# Nanobody replacements at the surface of a bis(5'-nucleosyl)-tetraphosphatase

The target was bis(5'-nucleosyl)-tetraphosphatase (symmetrical) from Bacillota.

Target sequence: MIDLARIEEALRCRLDDERLRHTRGVVDAAVAMARRWGADPEKARLAALLHDYAKGLPPERLLELGRRFGVIADPAEEAFPDLLHAPVGAELVREEGLARDPEVLAAIRWHTTGTPGMGLLEKVIWLADMIEPGRDFPGVEILRRLAERDLDEALLAGLDHTIAYVLRTGRLLHLGSVRTRNWLLAERRRAGKPWPVPAVSSAW

Starting nanobody, numbered sequentially along the chain: QVQLVESGGGLVQVGGSLRLSCVVSGSDVVFGDEGWYRQAPGKRREMVADIDYYGLIDYAGSVKGRFTISRDNAKKTSYLQMNNVKPEDTGVYYCRLILGGIYWGQGTQVTVSS

Backbone model:
């Protein structure tokens, strides 16, 4: 299939040293969570390695590629094209033959907003990007502990954290994040779980 | 016509503290990813701290635990609090904003002396 040497070469052409360090942190977190929660650790490694493949592309280039691939789905992405790095990255990874597994490609595509109905690998990658060891923002330790106990509760808390930050700072809110957050909450209610207490970090 | 202006640089003793500021101005400023970078003489510009659209913060390993990035939305200002500075922290510090384009400030010099 695809060997790691080819992937590492492609990453070095795309990512600077700081982004590569982050990527390694995401790989570590994703593999650990995959093992804990029963996702395929090798798929987690591959998706984590490639999740930021389009990060660092100029905003005008992301917008051009987003139009070409037909993946622009929200006005927030036009105002801040860097939000396209996930869907554009998935299309570039597929087009360049770096990964072919639809599960891996979906984990890359949805690693920022999530999507309703997202599977285990997608949840693992979304959360690994947020809590990898290099992250140091208010509330991250709470999220790390939640991720060890309940993946879906950690994902819901993570989505709430990002939504609250966007609202507090007056930025455009990508509706995909809202749809994912509401889907998780509805699934929790359908499963008979209690309505979650506020899990938002008081540090925000 | 987004403009970024850094300030707060200067001379600081080893182990001391300094706070850098980056004021963002322009007619249609919508905040996105914000970061602080630094460049020592003869070296490449390196990331120091980054805060993304969703408030996720990442630091270079060499500054984690010592530096803090933060933001005041009302003042449209990004801050880099530098504590327990070391000689290797010497360099020109730049703020960077990613929005509809990539914008850089002119830089502010930080010099750590023993």
């Amino acid at each position: 299939m695809i060997d790691l040497a080819r992937i590492e070469e492609a990453l070095r052409c795309r990512l600077d040293d700081e982004r590569l360090r982050h990527t390694r942190g995401v790989v570590d977190a994703a593999v650990a969570m995959a093992r804990r929660w029963g996702a395929d650790p090798e798929k987690a490694r591959l998706a984590a390695l490639l999740h930021d493949y389009a990060k660092g592309l100029p905003p005008e280039r992301l917008l051009e590629l987003g139009r070409r691939f037909g993946v622009i789905a929200d006005p927030a992405e036009e105002a801040f094209p860097d939000l396209l790095h996930a869907p554009v990255g998935a299309e570039l990874v597929r087009e360049e033959g770096l990964a072919r597994d639809p599960e891996v490609l979906a984990a890359i595509r949805w690693h920022t907003t999530g999507t309703p109905g997202m599977g285990l690998l997608e949840k693992v990658i979304w959360l690994a990007d947020m809590i990898e060891p290099g992250r140091d923002f208010p509330g991250v330790e709470i999220l790390r502990r939640l991720a060890e106990r309940d993946l879906d509760e950690a994902l819901l808390a993570g989505l709430d954290h990002t939504i609250a930050y966007v609202l507090r700072t007056g930025r455009l809110l990508h509706l995909g994040s809202v749809r994912t957050r509401n889907w998780l909450l509805a699934e929790r209610r359908r499963a008979g779980k209690p309505w979650p207490v506020p899990a938002v970090s008081s540090a925000w | 016509q987004v403009q970024l202006v850094e300030s707060g640089g200067g001379l600081v003793q080893v182990g001391g503290s300094l706070r850098l500021s980056c004021v963002v101005s322009g007619s249609d400023v919508v905040f996105g990813d914000e970061g602080w970078y630094r460049q020592a003489p003869g070296k490449r510009r390196e990331m120091v701290a980054d805060i993304d659209y969703y408030g996720l913060i990442d630091y270079a390993g060499s500054v984690k635990g010592r530096f803090t990035i933060s933001r005041d939305n009302a003042k449209k200002t990004s801050y880099l609090q530098m504590n327990n500075v070391k000689p290797e922290d010497t360099g020109v510090y730049y703020c960077r904003l990613i929005l509809g384009g990539i914008y850089w400030g002119q830089g502010t010099q930080v010099t750590v002396s023993s």

None of these nanobodies was made or assayed; all structures and binding outcomes are predictions.

## The CDR2 and CDR3 loops

In predicted binding, Y54→F left the nanobody on par with the starting design, which remained the parent sequence. In CDR2, Y54 had rested against target L83, T162 and V166. Without the hydroxyl, the nanobody adopted a different pose, and the ring met target M130, R135, F137 and Y165, apparently trading one largely nonpolar surface for another.

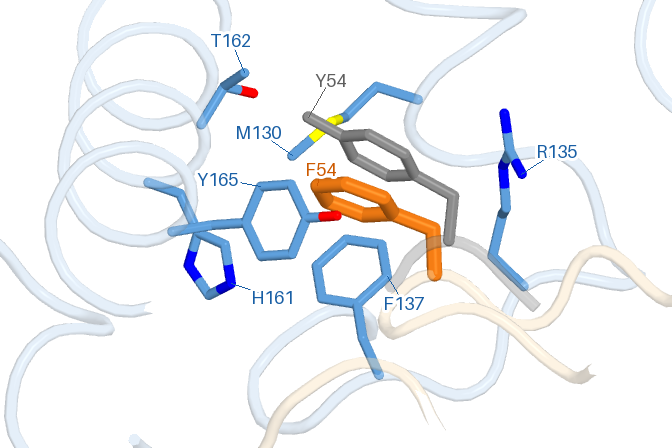
Y54→F near target M130, R135, F137 and Y165, with the old binder laid onto the new pose (old side chain gray, new orange, target residues blue). Here and below, any dashes link polar atoms that lie close in one sampled model; the discussion ignores those that don't recur across predictions.

The G100→L design, built from the parent sequence, was predicted to be the weaker binder. This CDR3 glycine had only grazed target P59, E60, A79 and P81. The leucine design could not be placed reliably, so a poor fit for hydrophobic bulk at this edge was only an inference.

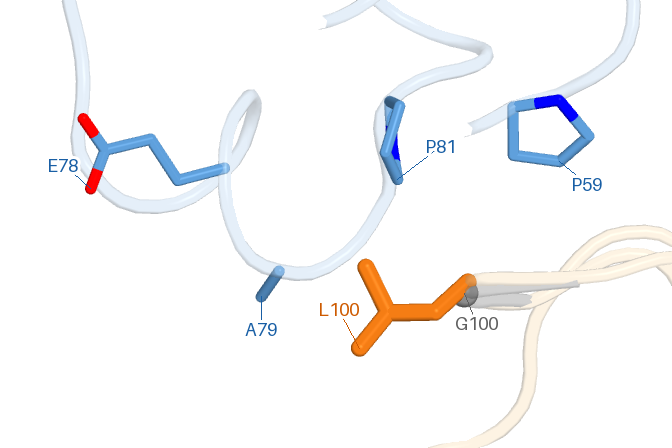
G100→L laid onto the earlier pose, beside target P59, E78, A79 and P81.

Judged against the parent sequence, I57→F diminished predicted binding. In CDR2, I57 had lain against target F137 while its backbone hydrogen-bonded to that of target D136. No dependable pose emerged with phenylalanine, whose larger ring may have disturbed this close backbone pairing.

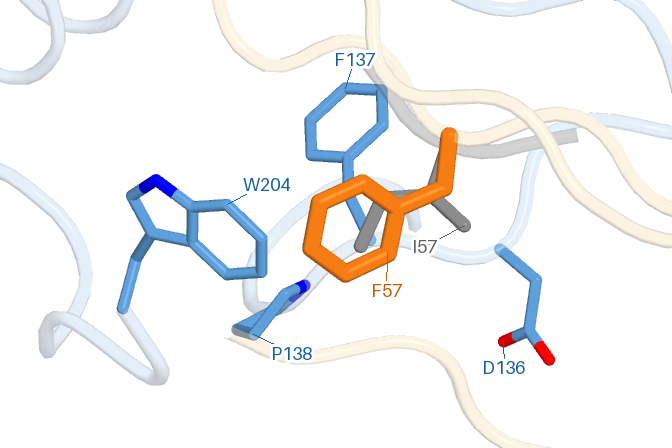
I57→F with target D136, F137, P138 and W204.

The outcome of G55→F was a large loss of predicted binding. G55, also in CDR2, had made slight contact with target F137 and Y165, and the new design had no well-defined position on the target. Glycine needs little room and permits unusual backbone turns, and either property may have mattered here.

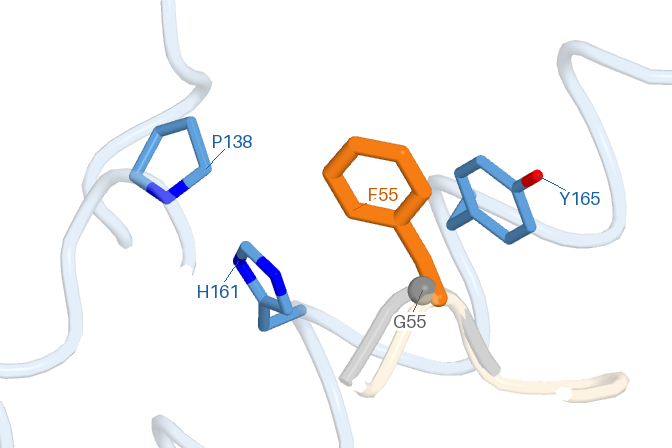
G55→F with target P138, H161 and Y165.

Back in CDR3, G100→Y made the nanobody far inferior to the parent sequence in modelled binding. The light contacts around target P59 and P81 gave way to an uncertain pose. The drop exceeded that with leucine, consistent with this edge accommodating large side chains poorly.

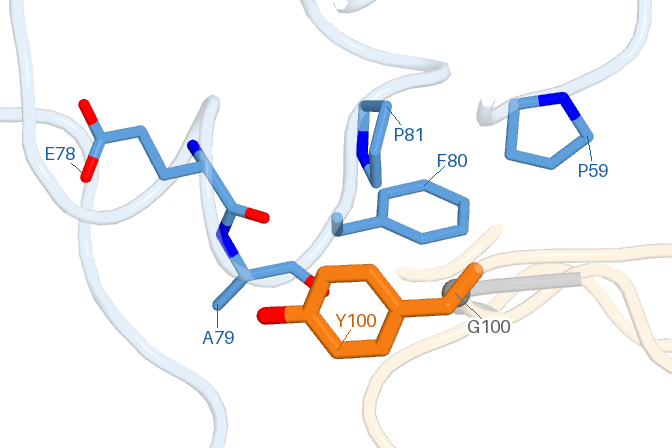
G100→Y laid onto the earlier pose, near target P59, A79, F80 and P81.

The CDR2 design G55→Y + L56→F + D58→M + Y59→D was computed to bind much more weakly than the parent sequence. Binder L56 had nestled against target M130, R135 and F137, binder D58 had formed a salt bridge with target R21, and binder Y59 had leaned on target D136. No reliable complex was obtained. Replacing G55 might have sufficed, given the phenylalanine result, but the individual effects could not be separated.

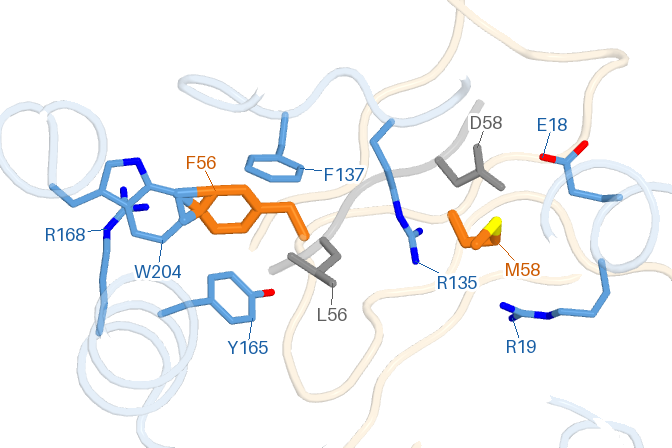
L56→F and D58→M with target E18, R19, R135, F137 and Y165.

Relative to the parent sequence, G101→L reduced expected binding. This CDR3 glycine had just brushed target P59, and the leucine design lacked a trustworthy pose. So slight an original contact did not explain the loss.

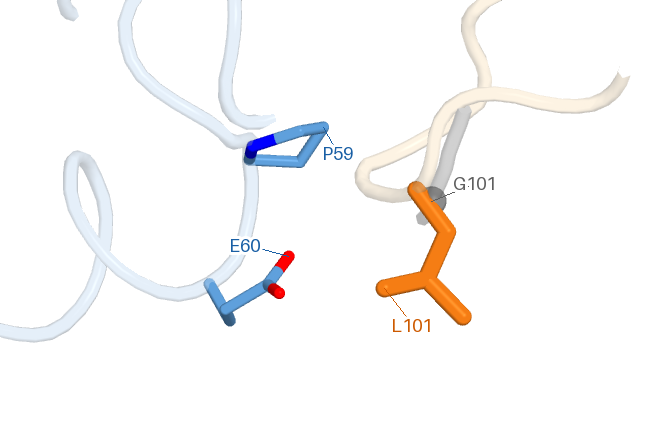
G101→L laid onto the earlier pose, next to target P59 and E60.

The result of F31→L + D50→Y + Y54→R + L99→T, spanning all three CDRs, was a steep fall in predicted binding. The binder's F31 backbone had hydrogen-bonded to target R171, while its D50 had lightly touched target R19 and its L99 the surface around target F80. The new pose was uncertain. Arginine in place of binder Y54 would bring a charge against target L83, T162 and V166, a plausible penalty that this design did not isolate.

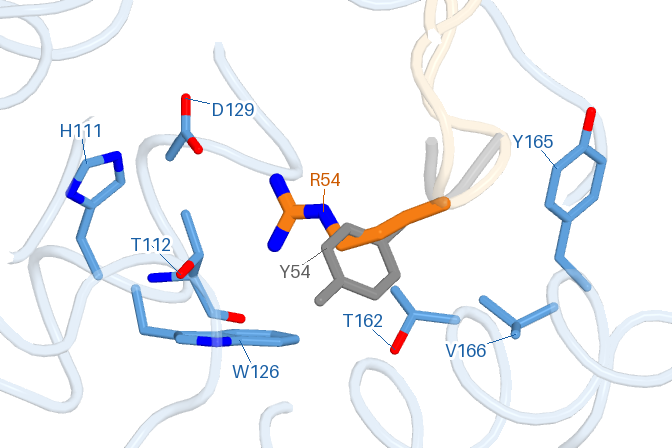
Y54→R laid onto the earlier pose, among target T112, D129, T162 and V166.

## CDR1 and CDR2 near the target's arginines

In computed binding, E34→M left the nanobody far below the parent sequence, which was still the starting design. E34 in CDR1 had formed a salt bridge with target R171. Uncharged methionine cannot make that pair, which may be why the design found no convincing pose.

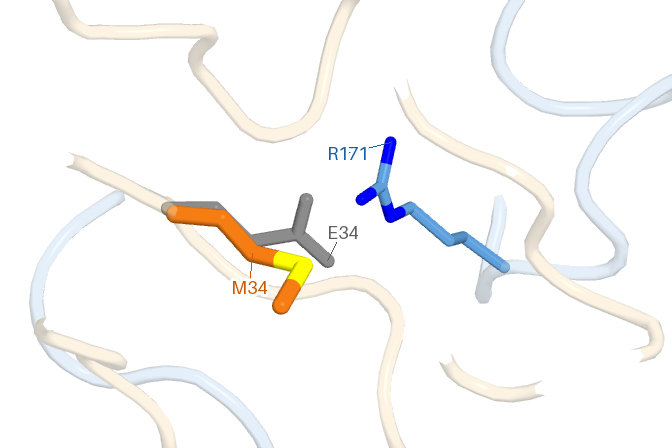
E34→M laid onto the earlier pose, with target R171.

The D52→E design was predicted to be the stronger binder and became the parent sequence. In CDR2, D52 had scarcely reached target Y165, whereas E52 formed salt bridges with target R19 and R135. Binder A60 also came to rest on target E18. The extra methylene probably brought the carboxylate within reach of both arginines, outweighing its closeness to the like-charged target D129.

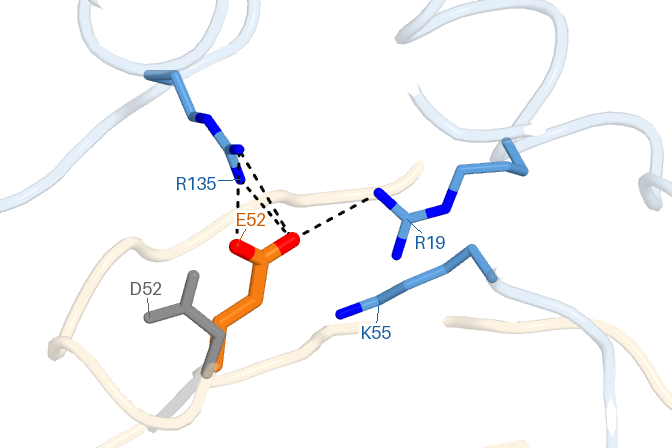
D52→E with target R19, K55 and R135.

Judged against this new parent sequence, G55→V sharply diminished predicted binding. The glycine had again sat lightly against target F137 and Y165, and the valine design could not be positioned with confidence. That even valine fared so badly suggested a need for glycine's minimal size or backbone freedom.

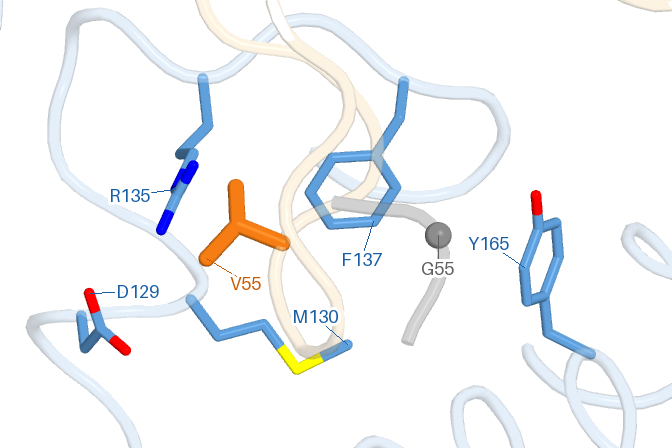
G55→V laid onto the earlier pose, near target M130, R135, F137 and Y165.

The outcome of F31→L in CDR1 was no real change in predicted binding, and it was not carried forward. In this parent sequence, F31 only skimmed target F80 and R171, while L31 made a backbone hydrogen bond to that arginine. Such a bond requires no particular side chain, and the ring seemed to contribute little.

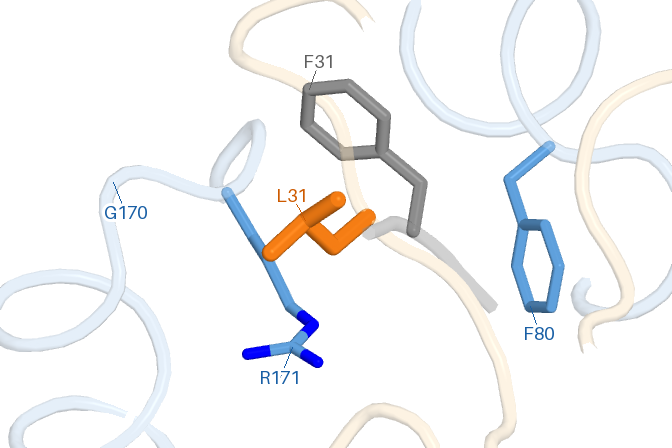
F31→L with target F80, G170 and R171.

## The CDR3 edge and CDR1

In modelled binding, G100→D made the nanobody superior to the parent sequence, and it was retained. The glycine had grazed target P59, and aspartate made similarly faint contact with target P59, E60, A79 and P81. Elsewhere, binder Y53 gained a backbone hydrogen bond to target R171. The local contacts did not explain the improvement, although a short, charged side chain may have suited this edge better than leucine or tyrosine.

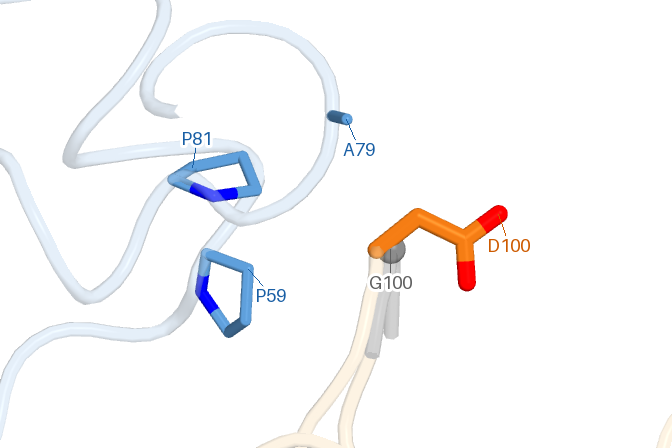
G100→D with target P59, A79 and P81.

Built from that parent sequence, F31→R + G32→T + D100→N + G101→R was predicted to be the weaker binder. Both CDR1 positions kept their backbone hydrogen bonds to target R171, and binder T32 added contact with target F80. The CDR3 pair stayed on the fringe, near target P59 and E60. However, binder E34 lost its salt bridge to target R171. That loss, or the added positive charge facing an arginine-rich site, may have contributed, but no single replacement could be blamed.

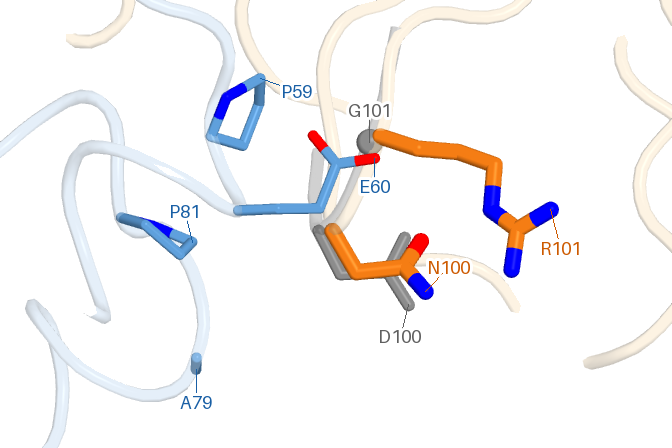
D100→N and G101→R with target P59, E60, A79 and P81.

## The CDR2 face and its surroundings

Compared with the parent sequence, I51→T + Y54→F + D58→N + G101→T improved predicted binding, and all four replacements were carried forward. Binder F54 kept tyrosine's contacts with target T162 and V166, left L83, and reached T112, T113 and S177. Binder D58 had paired with target R21 but lain near the like-charged E132; neutral N58 instead hydrogen-bonded to and lay against target R135. Binder positions 51 and 101 remained marginal, near target Y165 and P59 respectively.

The surrounding polar contacts shifted too. Binder D50 gained a salt bridge to target R19, binder D33 switched from target K55 to R171, and binder E52 lay close to target D129. Binder G32 and E34 lost their bonds to target R171. A better-seated ring and less repulsion at position 58 were plausible reasons, but the gain belonged to the set, and Y54→F alone had earlier been neutral.

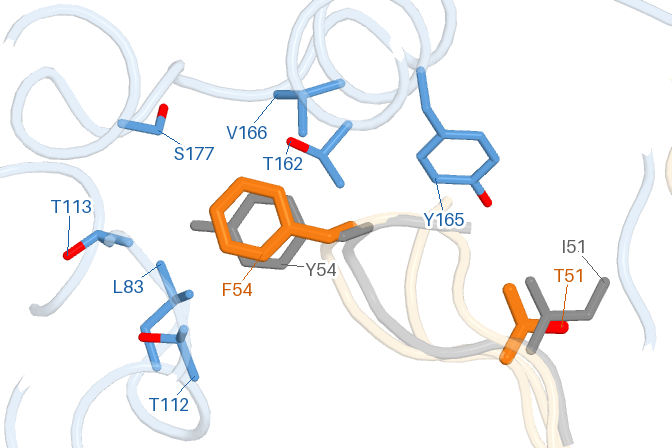
Y54→F and I51→T among target L83, T112, T113, T162, Y165, V166 and S177.

The I57→V replacement brought no real change in expected binding and was not kept. Like isoleucine, valine rested on target F137, and it restored the backbone hydrogen bond to target D136 that this parent sequence lacked. Binder G32 regained its bond to target R171, while binder I98 lost contact with target P59. A smaller β-branched residue seemed to fit where phenylalanine had not.

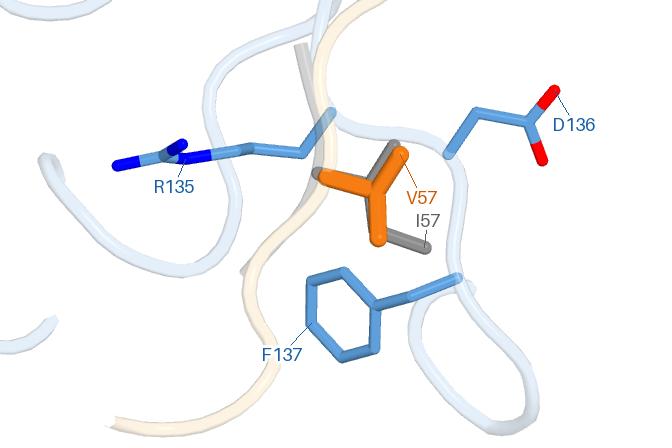
I57→V with target R135, D136 and F137.

In predicted binding, N58→Q was on par with the parent sequence, which stayed unchanged. The longer amide left target R135 to hydrogen-bond with the backbone of target E18 and lie against H22, while binder I98 slipped off target P59. One set of polar contacts apparently substituted for another.

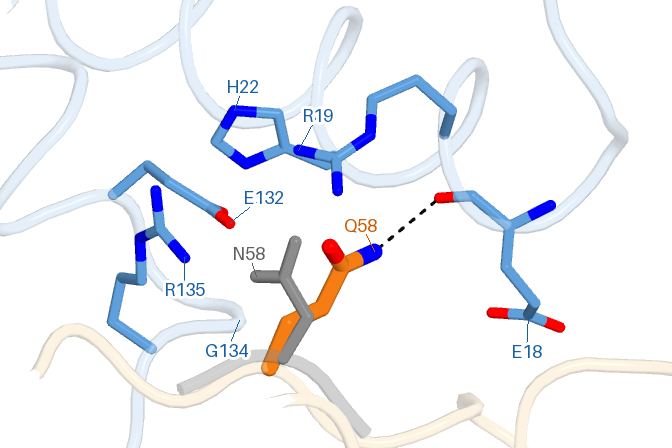
N58→Q with target E18, R19, H22, E132 and R135.

The Y53→N + F54→H + Y59→H + L99→Y design was predicted to bind far more weakly than the parent sequence. Binder Y53 had pressed against target F80, L83, V166 and R171, with hydrogen bonds to R171 and the backbones of L172 and H174. Its replacement hardly reached target T162, and binder H54 kept only glancing contacts. Binder H59 hydrogen-bonded to target D136, where tyrosine had rested, and binder position 99 stayed on target F80.

Elsewhere, binder D50 lost its salt bridge and I57 its packing, which new contacts from binder G32 and R71 did not offset. Loss of the snug aromatic pair at positions 53 and 54 was the likeliest cause, although neither replacement was examined alone.

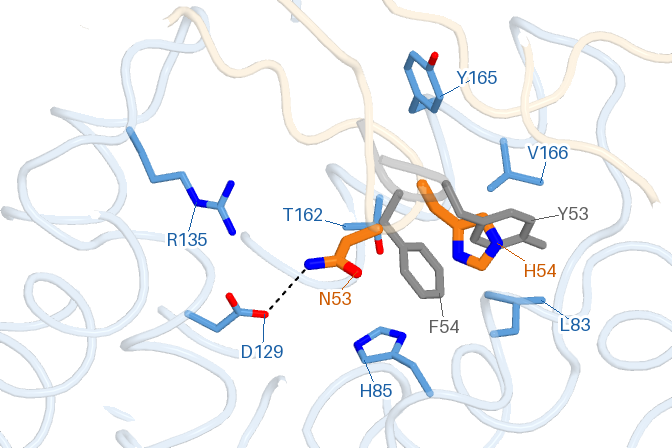
F54→H and Y53→N with target L83, H85, T162, Y165 and V166.

## What the target favored

The best design carried I51→T + D52→E + Y54→F + D58→N + G100→D + G101→T. It was predicted to bind far better than the starting nanobody, with a confidently modelled interface.

Best sequence: QVQLVESGGGLVQVGGSLRLSCVVSGSDVVFGDEGWYRQAPGKRREMVADTEYFGLINYAGSVKGRFTISRDNAKKTSYLQMNNVKPEDTGVYYCRLILDTIYWGQGTQVTVSS

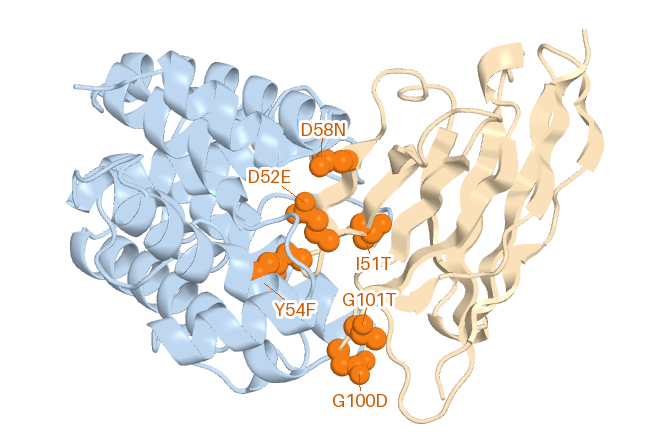
The whole final complex, with the target pale blue, the binder pale orange and side chains that differ from the start as orange spheres.

The predictions favored an interface carried by CDR2. Aromatic residues at binder positions 53 and 54 covered the target surface around F80, L83, T162 and V166. Aliphatic residues at 56 and 57 met target F137, with isoleucine or valine serving at 57. The target's arginines were matched by acidic or polar partners: glutamate at binder position 52 reached target R19 and R135, binder D50 paired with target R19, and a CDR1 acid, E34 or D33, paired with target R171. Either neutral amide served at binder position 58. At the CDR3 edge, aspartate was favored at 100, and threonine was accommodated at 101 as part of a set.

The predictions argued against replacing binder G55, placing phenylalanine at 57, exchanging E34 for methionine, or adding bulky hydrophobic residues at 100 or 101. On the less direct evidence of combined replacements, they also disfavored extra arginines and smaller polar residues in place of the aromatic pair at 53 and 54.